Scientist: The target is a bacterial polymerase beta nucleotidyltransferase domain-containing protein.

Target sequence: MTSTIPTQAPQRFGLPEAAIGAIQLVMAAHPEVERAILYGSRAIGRQRPASDIDLTLIGAAITPGTMARIEAELDDLLLPWMIDLSRLADLSHPPLREHIERVGVVLYGREPSPAGTP

Starting nanobody: QVQLQESGGGLVQAGGSLRLSCAASGRTSDIKAFGWFRQAPGTEREFVAAISWEDGSTYYADSVKGRFTISIDKAKNTVYLQMNSLKPEDTAVYYCAALEMIIRGYHSAYWGQGTQVTVSS

Predicted complex (target, then binder):
């Protein structure tokens, strides 16, 4: 509760920076994840305080096991917001895919490695 | 490159306290967040706490909220984890992590080698 006085900057996506950082660190712990894309109301700045966090993951090596581990880790954060997690490759609904392509914000992107990370 | 060095682990009785430190060195100018993770034998790595470099805001896993405090000293590029009211369930190797933002939303994560915390009953 007793936070230091902030710089008066608005919260990105209506989220505390520490929550964003926690999500990003969870993604970083899974090498299979190349990108996590935030979409929906928080990506376009129309969120309500209780709005879901809509995330979709990109990565050719992501398996159902990867998704299950990430979902469990995000659940363990016990954020006050629902996280709607998907893999982009599994989304087939055209209006949703168009929305993500038009408004999605890269919340986490793994630095591209030189060909063949050792 | 960023190197992370943890210290402060050890053996402590239940109910006791420890303070972990993690010093970052190298090219640290673009670090955006620090965090602590832990891993007990035979389990998956578990998030413990995170702190934003920019505004100092913090977030904790529910299992440690109220008992652990993450903080930073920007002048020393050091993050701390004050662990109070320790329980045997807190026994784990604790890893410091740093998240660097590079360009246009790309990130690199750096991890320390870990420090052992053992809480005896």
């Amino acid at each position: 509760m007793t936070s230091t006085i902030p710089t008066q900057a608005p919260q990105r996506f209506g989220l505390p920076e520490a929550a964003i950082g926690a999500i990003q660190l969870v993604m970083a712990a899974h090498p299979e994840v190349e990108r996590a894309i935030l979409y929906g109301s928080r990506a376009i700045g129309r969120q309500r305080p209780a709005s879901d966090i809509d995330l979709t993951l990109i990565g050719a090596a992501i398996t159902p096991g990867t998704m299950a581990r990430i979902e469990a880790e995000l659940d363990d954060l016990l954020l006050p917001w629902m996280i709607d997690l998907s893999r982009l490759a599994d989304l087939s609904h055209p209006p949703l895919r168009e929305h993500i392509e038009r408004v999605g914000v890269v919340l986490y992107g793994r630095e591209p490695s030189p060909a063949g990370t050792p | 490159q960023v190197q992370l060095q943890e210290s402060g682990g050890g053996l402590v009785q239940a109910g006791g306290s420890l303070r972990l430190s993690c010093a970052a060195s190298g090219r640290t100018s673009d670090i955006k967040a620090f965090g602590w993770f832990r891993q007990a034998p035979g389990t998956e790595r578990e998030f413990v706490a995170a702190i934003s470099w920019e505004d100092g805001s913090t977030y904790y896993a529910d299992s440690v909220k109220g008992r652990f405090t993450i903080s930073i000293d920007k002048a020393k590029n050091t993050v701390y984890l004050q662990m109070n009211s320790l329980k045997p369930e807190d026994t784990a190797v604790y890893y410091c992590a740093a998240l660097e933002m590079i360009i246009r939303g790309y990130h690199s994560a750096y991890w320390g080698q870990g420090t052992q915390v053992t809480v005896s009953s």

All structures and binding outcomes here are computed predictions, with no affinity measurements behind them.

Numbering sequentially along each chain, what do the nanobody replacements S52N in CDR2 and I102L in CDR3 do?

Colleague: Together they are predicted to leave binding about the same. Asn52 rests against the target's Glu17 as serine does, and Leu102 takes over isoleucine's contact with the target's Glu111. The starting sequence remains the template, the best design so far on which each new one is built.

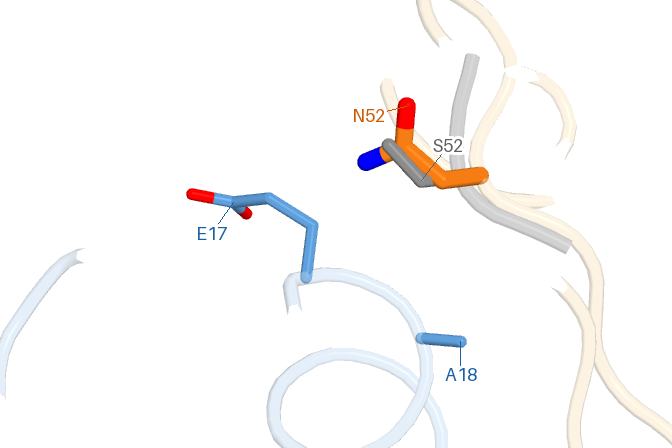
S52N beside the target's Glu17 and Ala18, with the old side chain gray, the new one orange and target residues blue. Only one of the repeated predictions is pictured each time, with dashes for its possible hydrogen bonds; the text follows the consensus of the predictions, so the two can differ.

Scientist: What about reversing a charge in CDR2 with E54R?

Colleague: That is predicted to weaken binding. Glu54 sits near the target's similarly charged Glu17, and arginine turns that repulsion into a salt bridge. But it also comes close to the target's Arg12, so it may just exchange one repulsion for another. Glu54 stays.

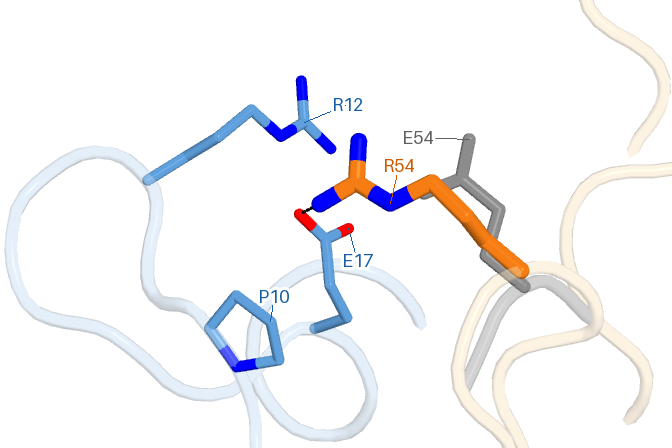
E54R with the target's Pro10, Arg12 and Glu17.

Scientist: How does A50Y in CDR2 fare with Y106H in CDR3?

Colleague: The pair is predicted to weaken binding sharply, and no reliable bound arrangement emerges. In the template, Ala50 lies against the target's helical Ala22, while Tyr106 hydrogen-bonds to the target's Arg35. A tyrosine may be too bulky at position 50, or histidine a poor substitute at 106. Neither is kept.

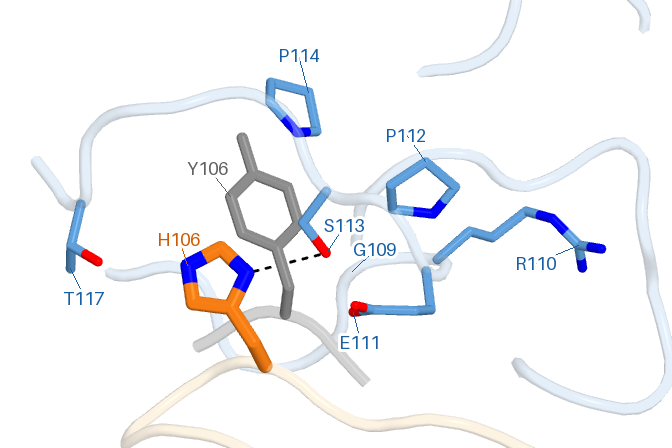
Y106H near the target's Gly109, Arg110, Glu111 and Pro112.

Scientist: And H107Y on its own, in CDR3?

Colleague: This replacement is predicted to strengthen binding. His107 leans on the target's Tyr108 and pairs its backbone with the target's Gly109 and Glu111. Tyrosine preserves those interactions and, while giving up histidine's additional bond to the Gly109 backbone, reaches the target's Gln24 and hydrogen-bonds to it. The longer, hydroxyl-tipped ring seems well suited to bridging the target's strand and helix. This design becomes the template.

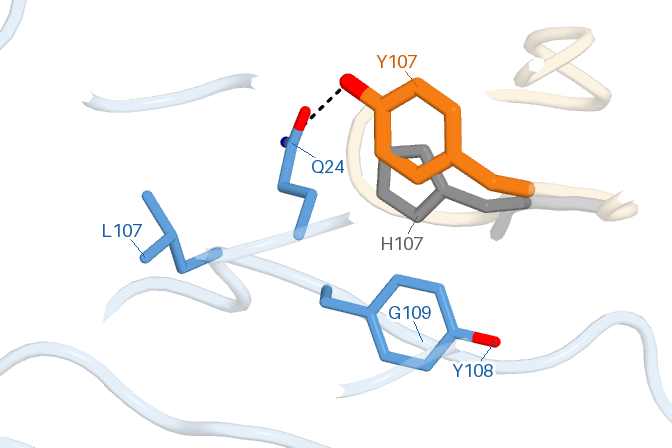
H107Y among the target's Gln24, Leu107, Tyr108 and Gly109.

Scientist: Suppose we combine A33N in CDR1 with S52N.

Colleague: Stronger binding is predicted. Ala33 has no consistent partner, whereas the amide of Asn33 hydrogen-bonds to the target's Gln24. Asn52 still touches the target's Glu17, and the nanobody's Glu54 no longer sits close to that negative charge. Either effect could help, and neither replacement appears alone, so the credit belongs to the pair. Both join the template.

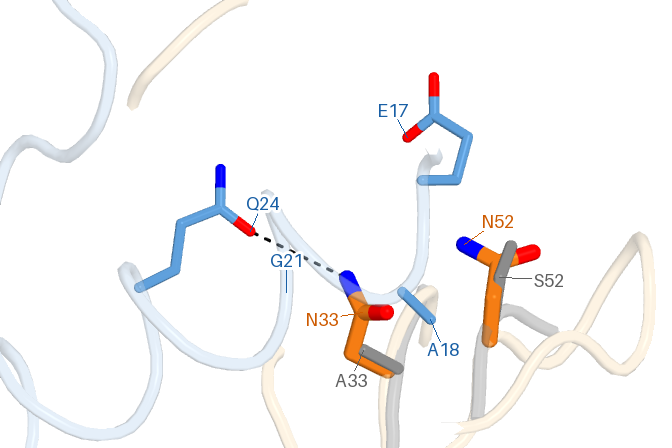
S52N and A33N with the target's Glu17, Ala18, Gly21 and Gln24.

Scientist: What happens with A109H and Y110W, at the end of CDR3?

Colleague: They are predicted to weaken binding greatly, leaving the complex without a dependable pose. In the template, Ala109 only grazes the target's Ala28 and Tyr110 makes no lasting contact, so lost contacts explain little. The larger side chains might crowd the interface or reshape the loop. The template is unchanged.

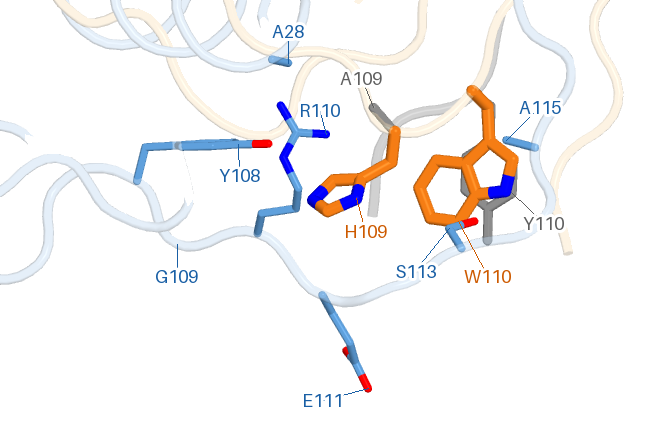
A109H and Y110W laid onto the earlier design's pose, near the target's Ala28 and Tyr108 to Glu111.

Scientist: How about Y107W with S108T, also in CDR3?

Colleague: A large loss of binding is predicted. Trp107 still lies against the target's Gln24 and Tyr108, but it loses tyrosine's hydrogen bond to Gln24 and the backbone bond to the target's Glu111. The nanobody's Asn33 lets go of Gln24 too. Thr108 hydrogen-bonds to Glu111, which Ser108 only brushes here, apparently without making up the difference. Both replacements are dropped.

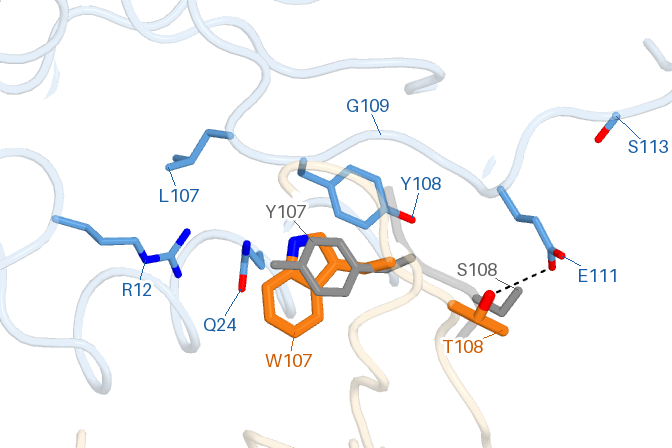
Y107W and S108T with the target's Gln24, Tyr108, Gly109 and Glu111.

Scientist: What is the result of T58A in CDR2 plus Y106K?

Colleague: This design is predicted to weaken binding substantially. Position 58 is only in slight contact with the target's Ala18 either way. Tyr106, however, lies across the target's Arg35, Val106 and Gly109, and lysine keeps only Gly109 while bringing a positive charge near Arg35. The pose shifts, and the nanobody's Asn33 and Tyr107 lose their hydrogen bonds to the target's Gln24. Repulsion is a plausible cause, and the template stands.

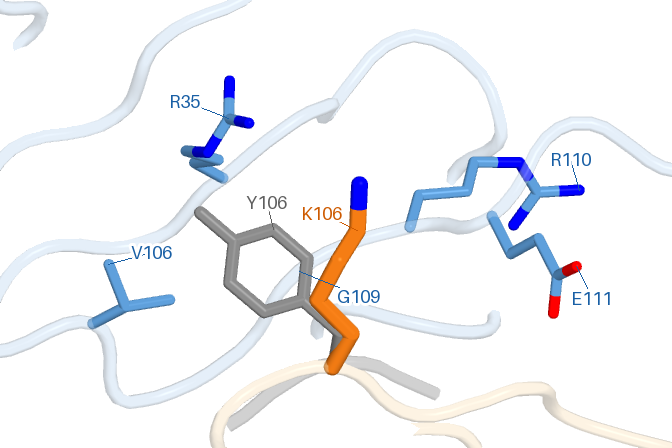
Y106K beside the target's Arg35, Val106 and Gly109.

Scientist: And if T58A is paired with I102L?

Colleague: That combination is predicted to strengthen binding, and it becomes the template. The local contacts don't show why: Ala58 still skims the target's Ala18, and Leu102 meets the target's Glu111 as isoleucine does. Elsewhere the fit adjusts. The nanobody's Phe47 moves from the target's Ala22 to Val26, Asn52 moves from Glu17 to Ala18, and Tyr59 gains Ala19, while Asn33 loses its bond to Gln24. The gain cannot be assigned to either replacement alone.

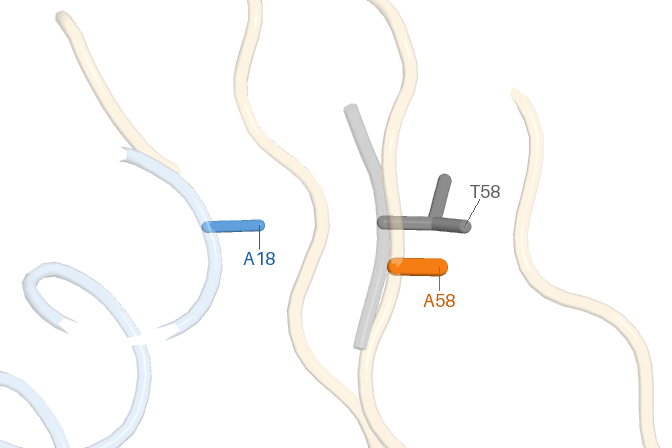
T58A next to the target's Ala18.

Scientist: What do F34L in CDR1 and Y59S in CDR2 do?

Colleague: Predicted binding hardly changes. Position 34 stays at the fringe of the target's Leu25. Tyr59 covers the target's Ala18, Ala19, Ala22 and Leu79, and serine retains only Ala18. Restored contacts may compensate, including the nanobody's Asn33 with the target's Gln24 and Phe47 with Ala22. A broad contact is evidently not always an essential one, but the template keeps Phe34 and Tyr59.

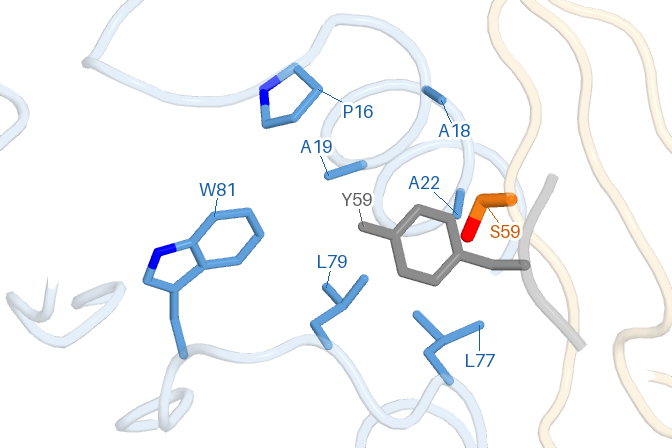
Y59S with the target's Ala18, Ala19, Ala22 and Leu79.

Scientist: How does N33V with Y106F compare?

Colleague: It comes out about level in predicted binding. Asn33 now rests against the target's Gly21, and valine keeps that contact while adding the hydrophobic Leu25. Phe106 covers the target's Arg35, Val106 and Gly109 just as tyrosine does, suggesting that the ring matters more there than the hydroxyl. Neither replacement is carried forward.

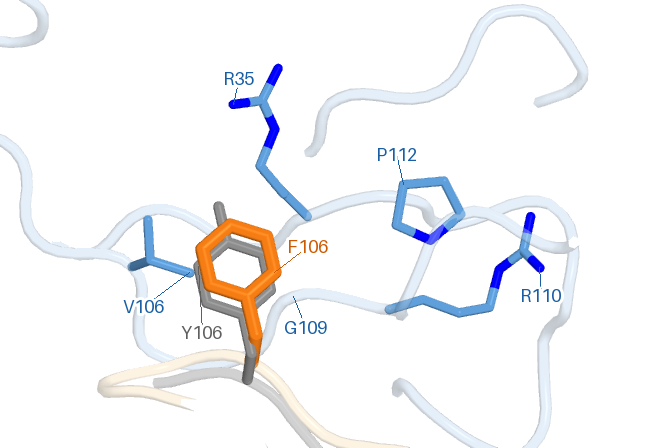
Y106F against the target's Arg35, Val106 and Gly109.

Scientist: What if two side chains shrink, with F34A and, in CDR3, L99V?

Colleague: Binding is predicted to weaken markedly. Leu99 nestles against the target's Gln24 and Leu25, and the shorter valine scarcely reaches them. Position 34 remains marginal to Leu25, but a side chain there usually supports the nanobody's core, so alanine could loosen the structure beneath the loops. Either loss might be responsible, and both original residues stay.

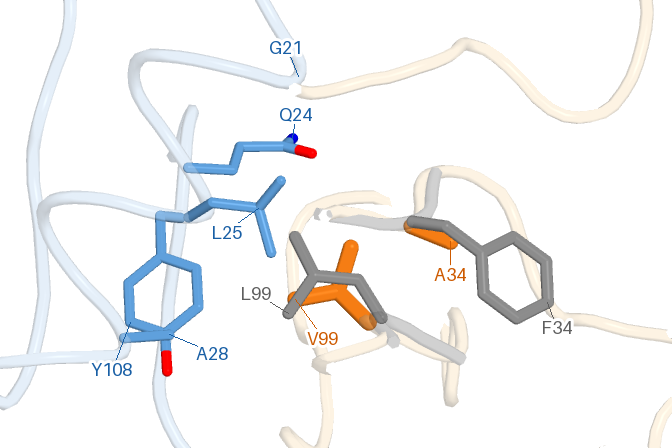
L99V and F34A near the target's Gln24, Leu25 and Ala28.

Scientist: What does Y107R do alone?

Colleague: It is predicted to weaken binding severely, with no trustworthy pose to inspect. The template's Tyr107 sets its ring against the target's Gln24 and Tyr108 and hydrogen-bonds to Gln24. Arginine can donate hydrogen bonds too, but its flexible, charged side chain is probably a poor match for that space. Tyrosine is retained.

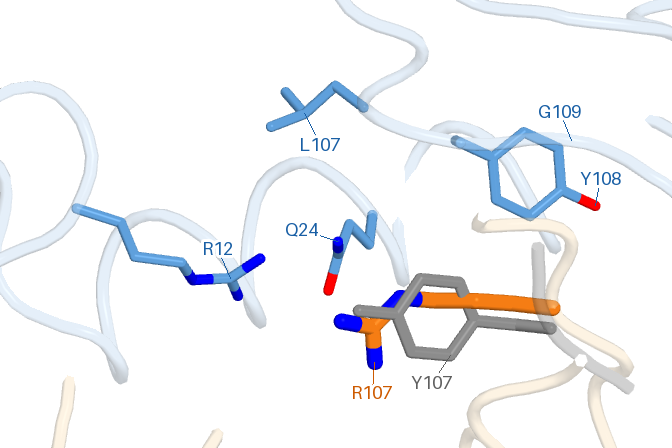
Y107R with the target's Arg12, Gln24 and Tyr108.

Scientist: And Y106T together with S108I?

Colleague: The prediction is weaker binding. Thr106 gives up the ring's contacts with the target's Arg35, Val106 and Gly109, touching Glu111 instead. In this template Ser108 hydrogen-bonds to the target's Glu111, and isoleucine can only lean against it. The design thus loses both an aromatic surface and a polar partner for the glutamate, and either may matter. It is set aside.

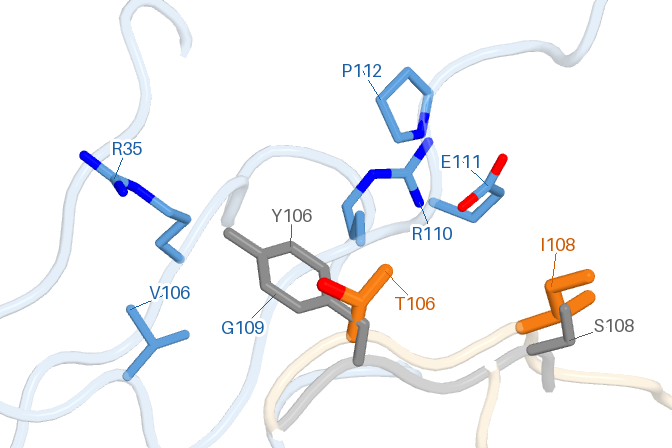
Y106T and S108I among the target's Arg35, Val106, Gly109 and Glu111.

Scientist: How does L102P fare within CDR3?

Colleague: Proline is predicted to weaken binding by a wide margin. It loses leucine's contact with the target's Glu111, and the effect spreads along the loop. The nanobody's Gly105 no longer pairs its backbone with the target's Gly109, and Tyr106 slides from the target's Val106 and Gly109 toward Arg110 and Glu111. Proline's restricted backbone probably pulls the loop out of alignment with the target's strand. Leu102 stays.

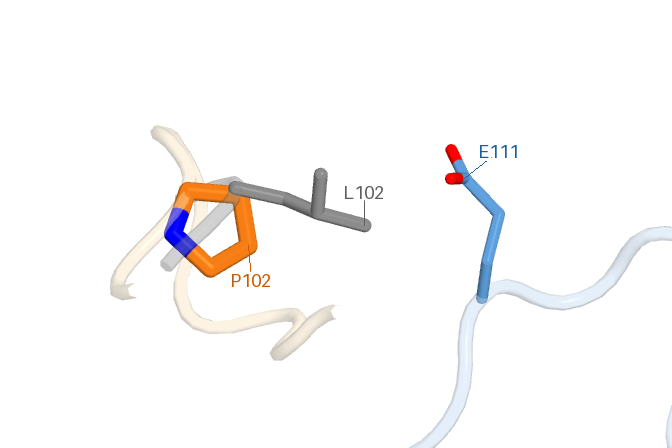
L102P beside the target's Glu111.

Scientist: What about Y59S combined with Y107M?

Colleague: Much weaker binding is predicted, and the complex has no credible arrangement. The design removes the ring over the target's Ala18, Ala19, Ala22 and Leu79, along with the ring between the target's Gln24 and Tyr108. Since Y59S is tolerated alongside F34L, suspicion falls on methionine, which has neither tyrosine's ring nor its hydroxyl, although the two losses may compound each other. The template keeps both tyrosines.

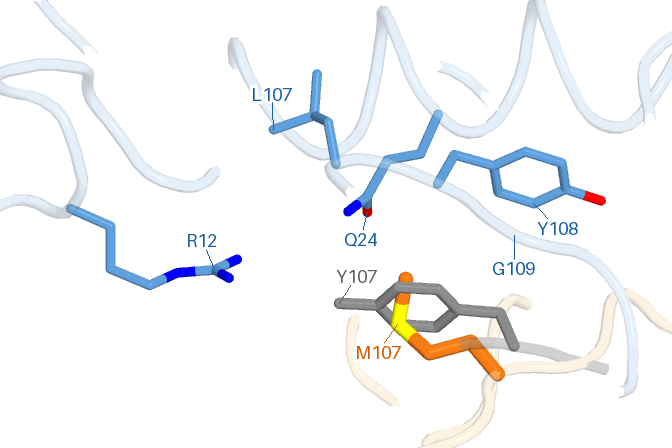
Y107M laid onto the earlier design's pose, with the target's Gln24, Tyr108 and Gly109.

Scientist: What comes of G35S in CDR1?

Colleague: It is predicted to weaken binding drastically, and the nanobody adopts a different pose. Gly35 only just meets the target's Leu25, and serine lightly touches Leu25 and Ala28. Those faint contacts don't account for the result. Possibly even a small side chain takes up room that the target's helix needs. Glycine remains.

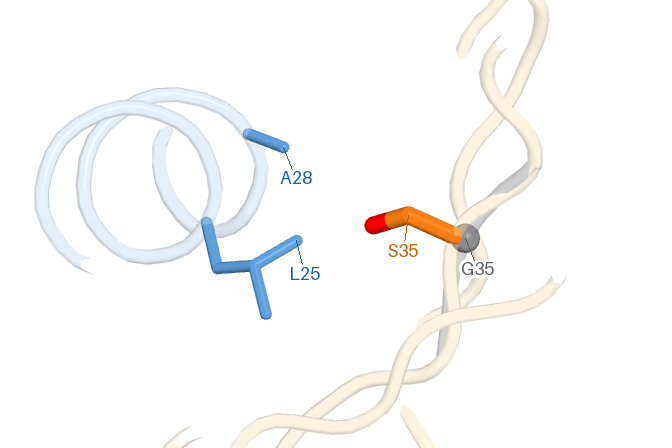
G35S with the old nanobody laid onto the new pose, near the target's Leu25 and Ala28.

Scientist: And F34V with S108N?

Colleague: Binding is predicted to stay much as it is. Val34, like phenylalanine, has little contact with the target's Leu25. Asn108 loses serine's hydrogen bond to the target's Glu111, while the nanobody's Asn33 regains its bond to the target's Gln24. The serine's bond therefore looks dispensable, at least in this combination. The template is unchanged.

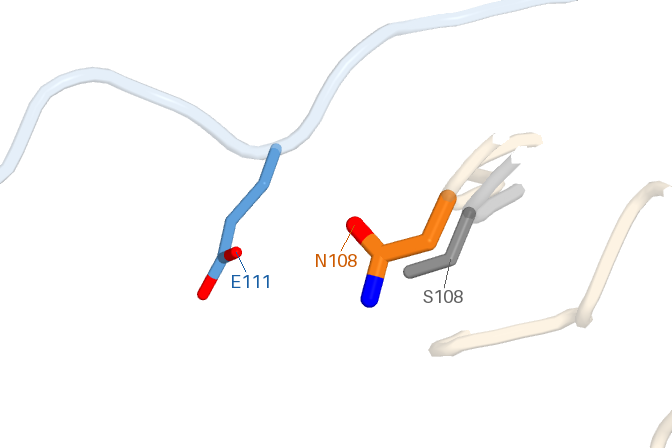
S108N next to the target's Glu111.

Scientist: Which design is best overall?

Colleague: The template carrying H107Y, A33N, S52N, T58A and I102L. It is predicted to bind far more strongly than the starting nanobody, with moderate confidence in the modelled interface.

Final nanobody: QVQLQESGGGLVQAGGSLRLSCAASGRTSDIKNFGWFRQAPGTEREFVAAINWEDGSAYYADSVKGRFTISIDKAKNTVYLQMNSLKPEDTAVYYCAALEMLIRGYYSAYWGQGTQVTVSS

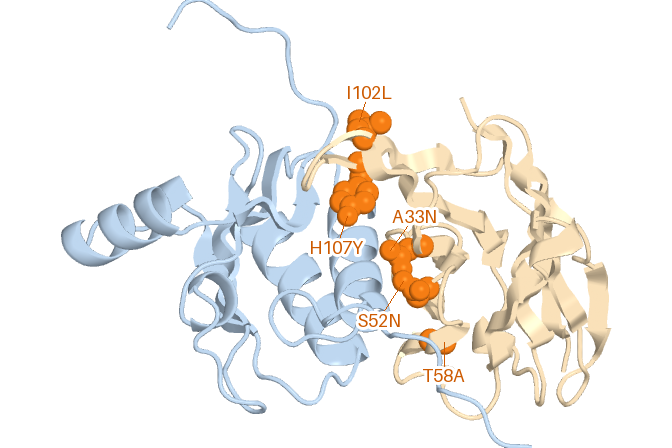
The whole final complex, with the target pale blue, the nanobody pale orange and side chains that differ from the start as orange spheres.

Scientist: So what does this target want from a binder?

Colleague: The predictions favor a CDR3 whose backbone, at Gly105 and Tyr107, pairs with the target's Gly109. Tyrosine at 107 is the clearest preference, lying against the target's Tyr108 and hydrogen-bonding to Gln24. Position 106 appears to need tyrosine or phenylalanine over the target's Arg35 and Val106.

Along the target's helix from Ala18 to Ala29, the favored design presents the hydrophobic Phe37, Phe47, Leu99 and Trp111, with room left by Gly35 and Ala50. Asn33 with Asn52, and Ala58 with Leu102, are favored as pairs. There is some latitude at nanobody positions 33, 59 and 108, and position 34 accepts leucine or valine in the combinations tried.

The predictions argue against proline at 102, serine at 35, and arginine at 54 or 107. From paired replacements, and so less certainly, they also discourage lysine at 106, tryptophan or methionine at 107, added bulk at 50, 109 and 110, and shrinking positions 34 and 99 together.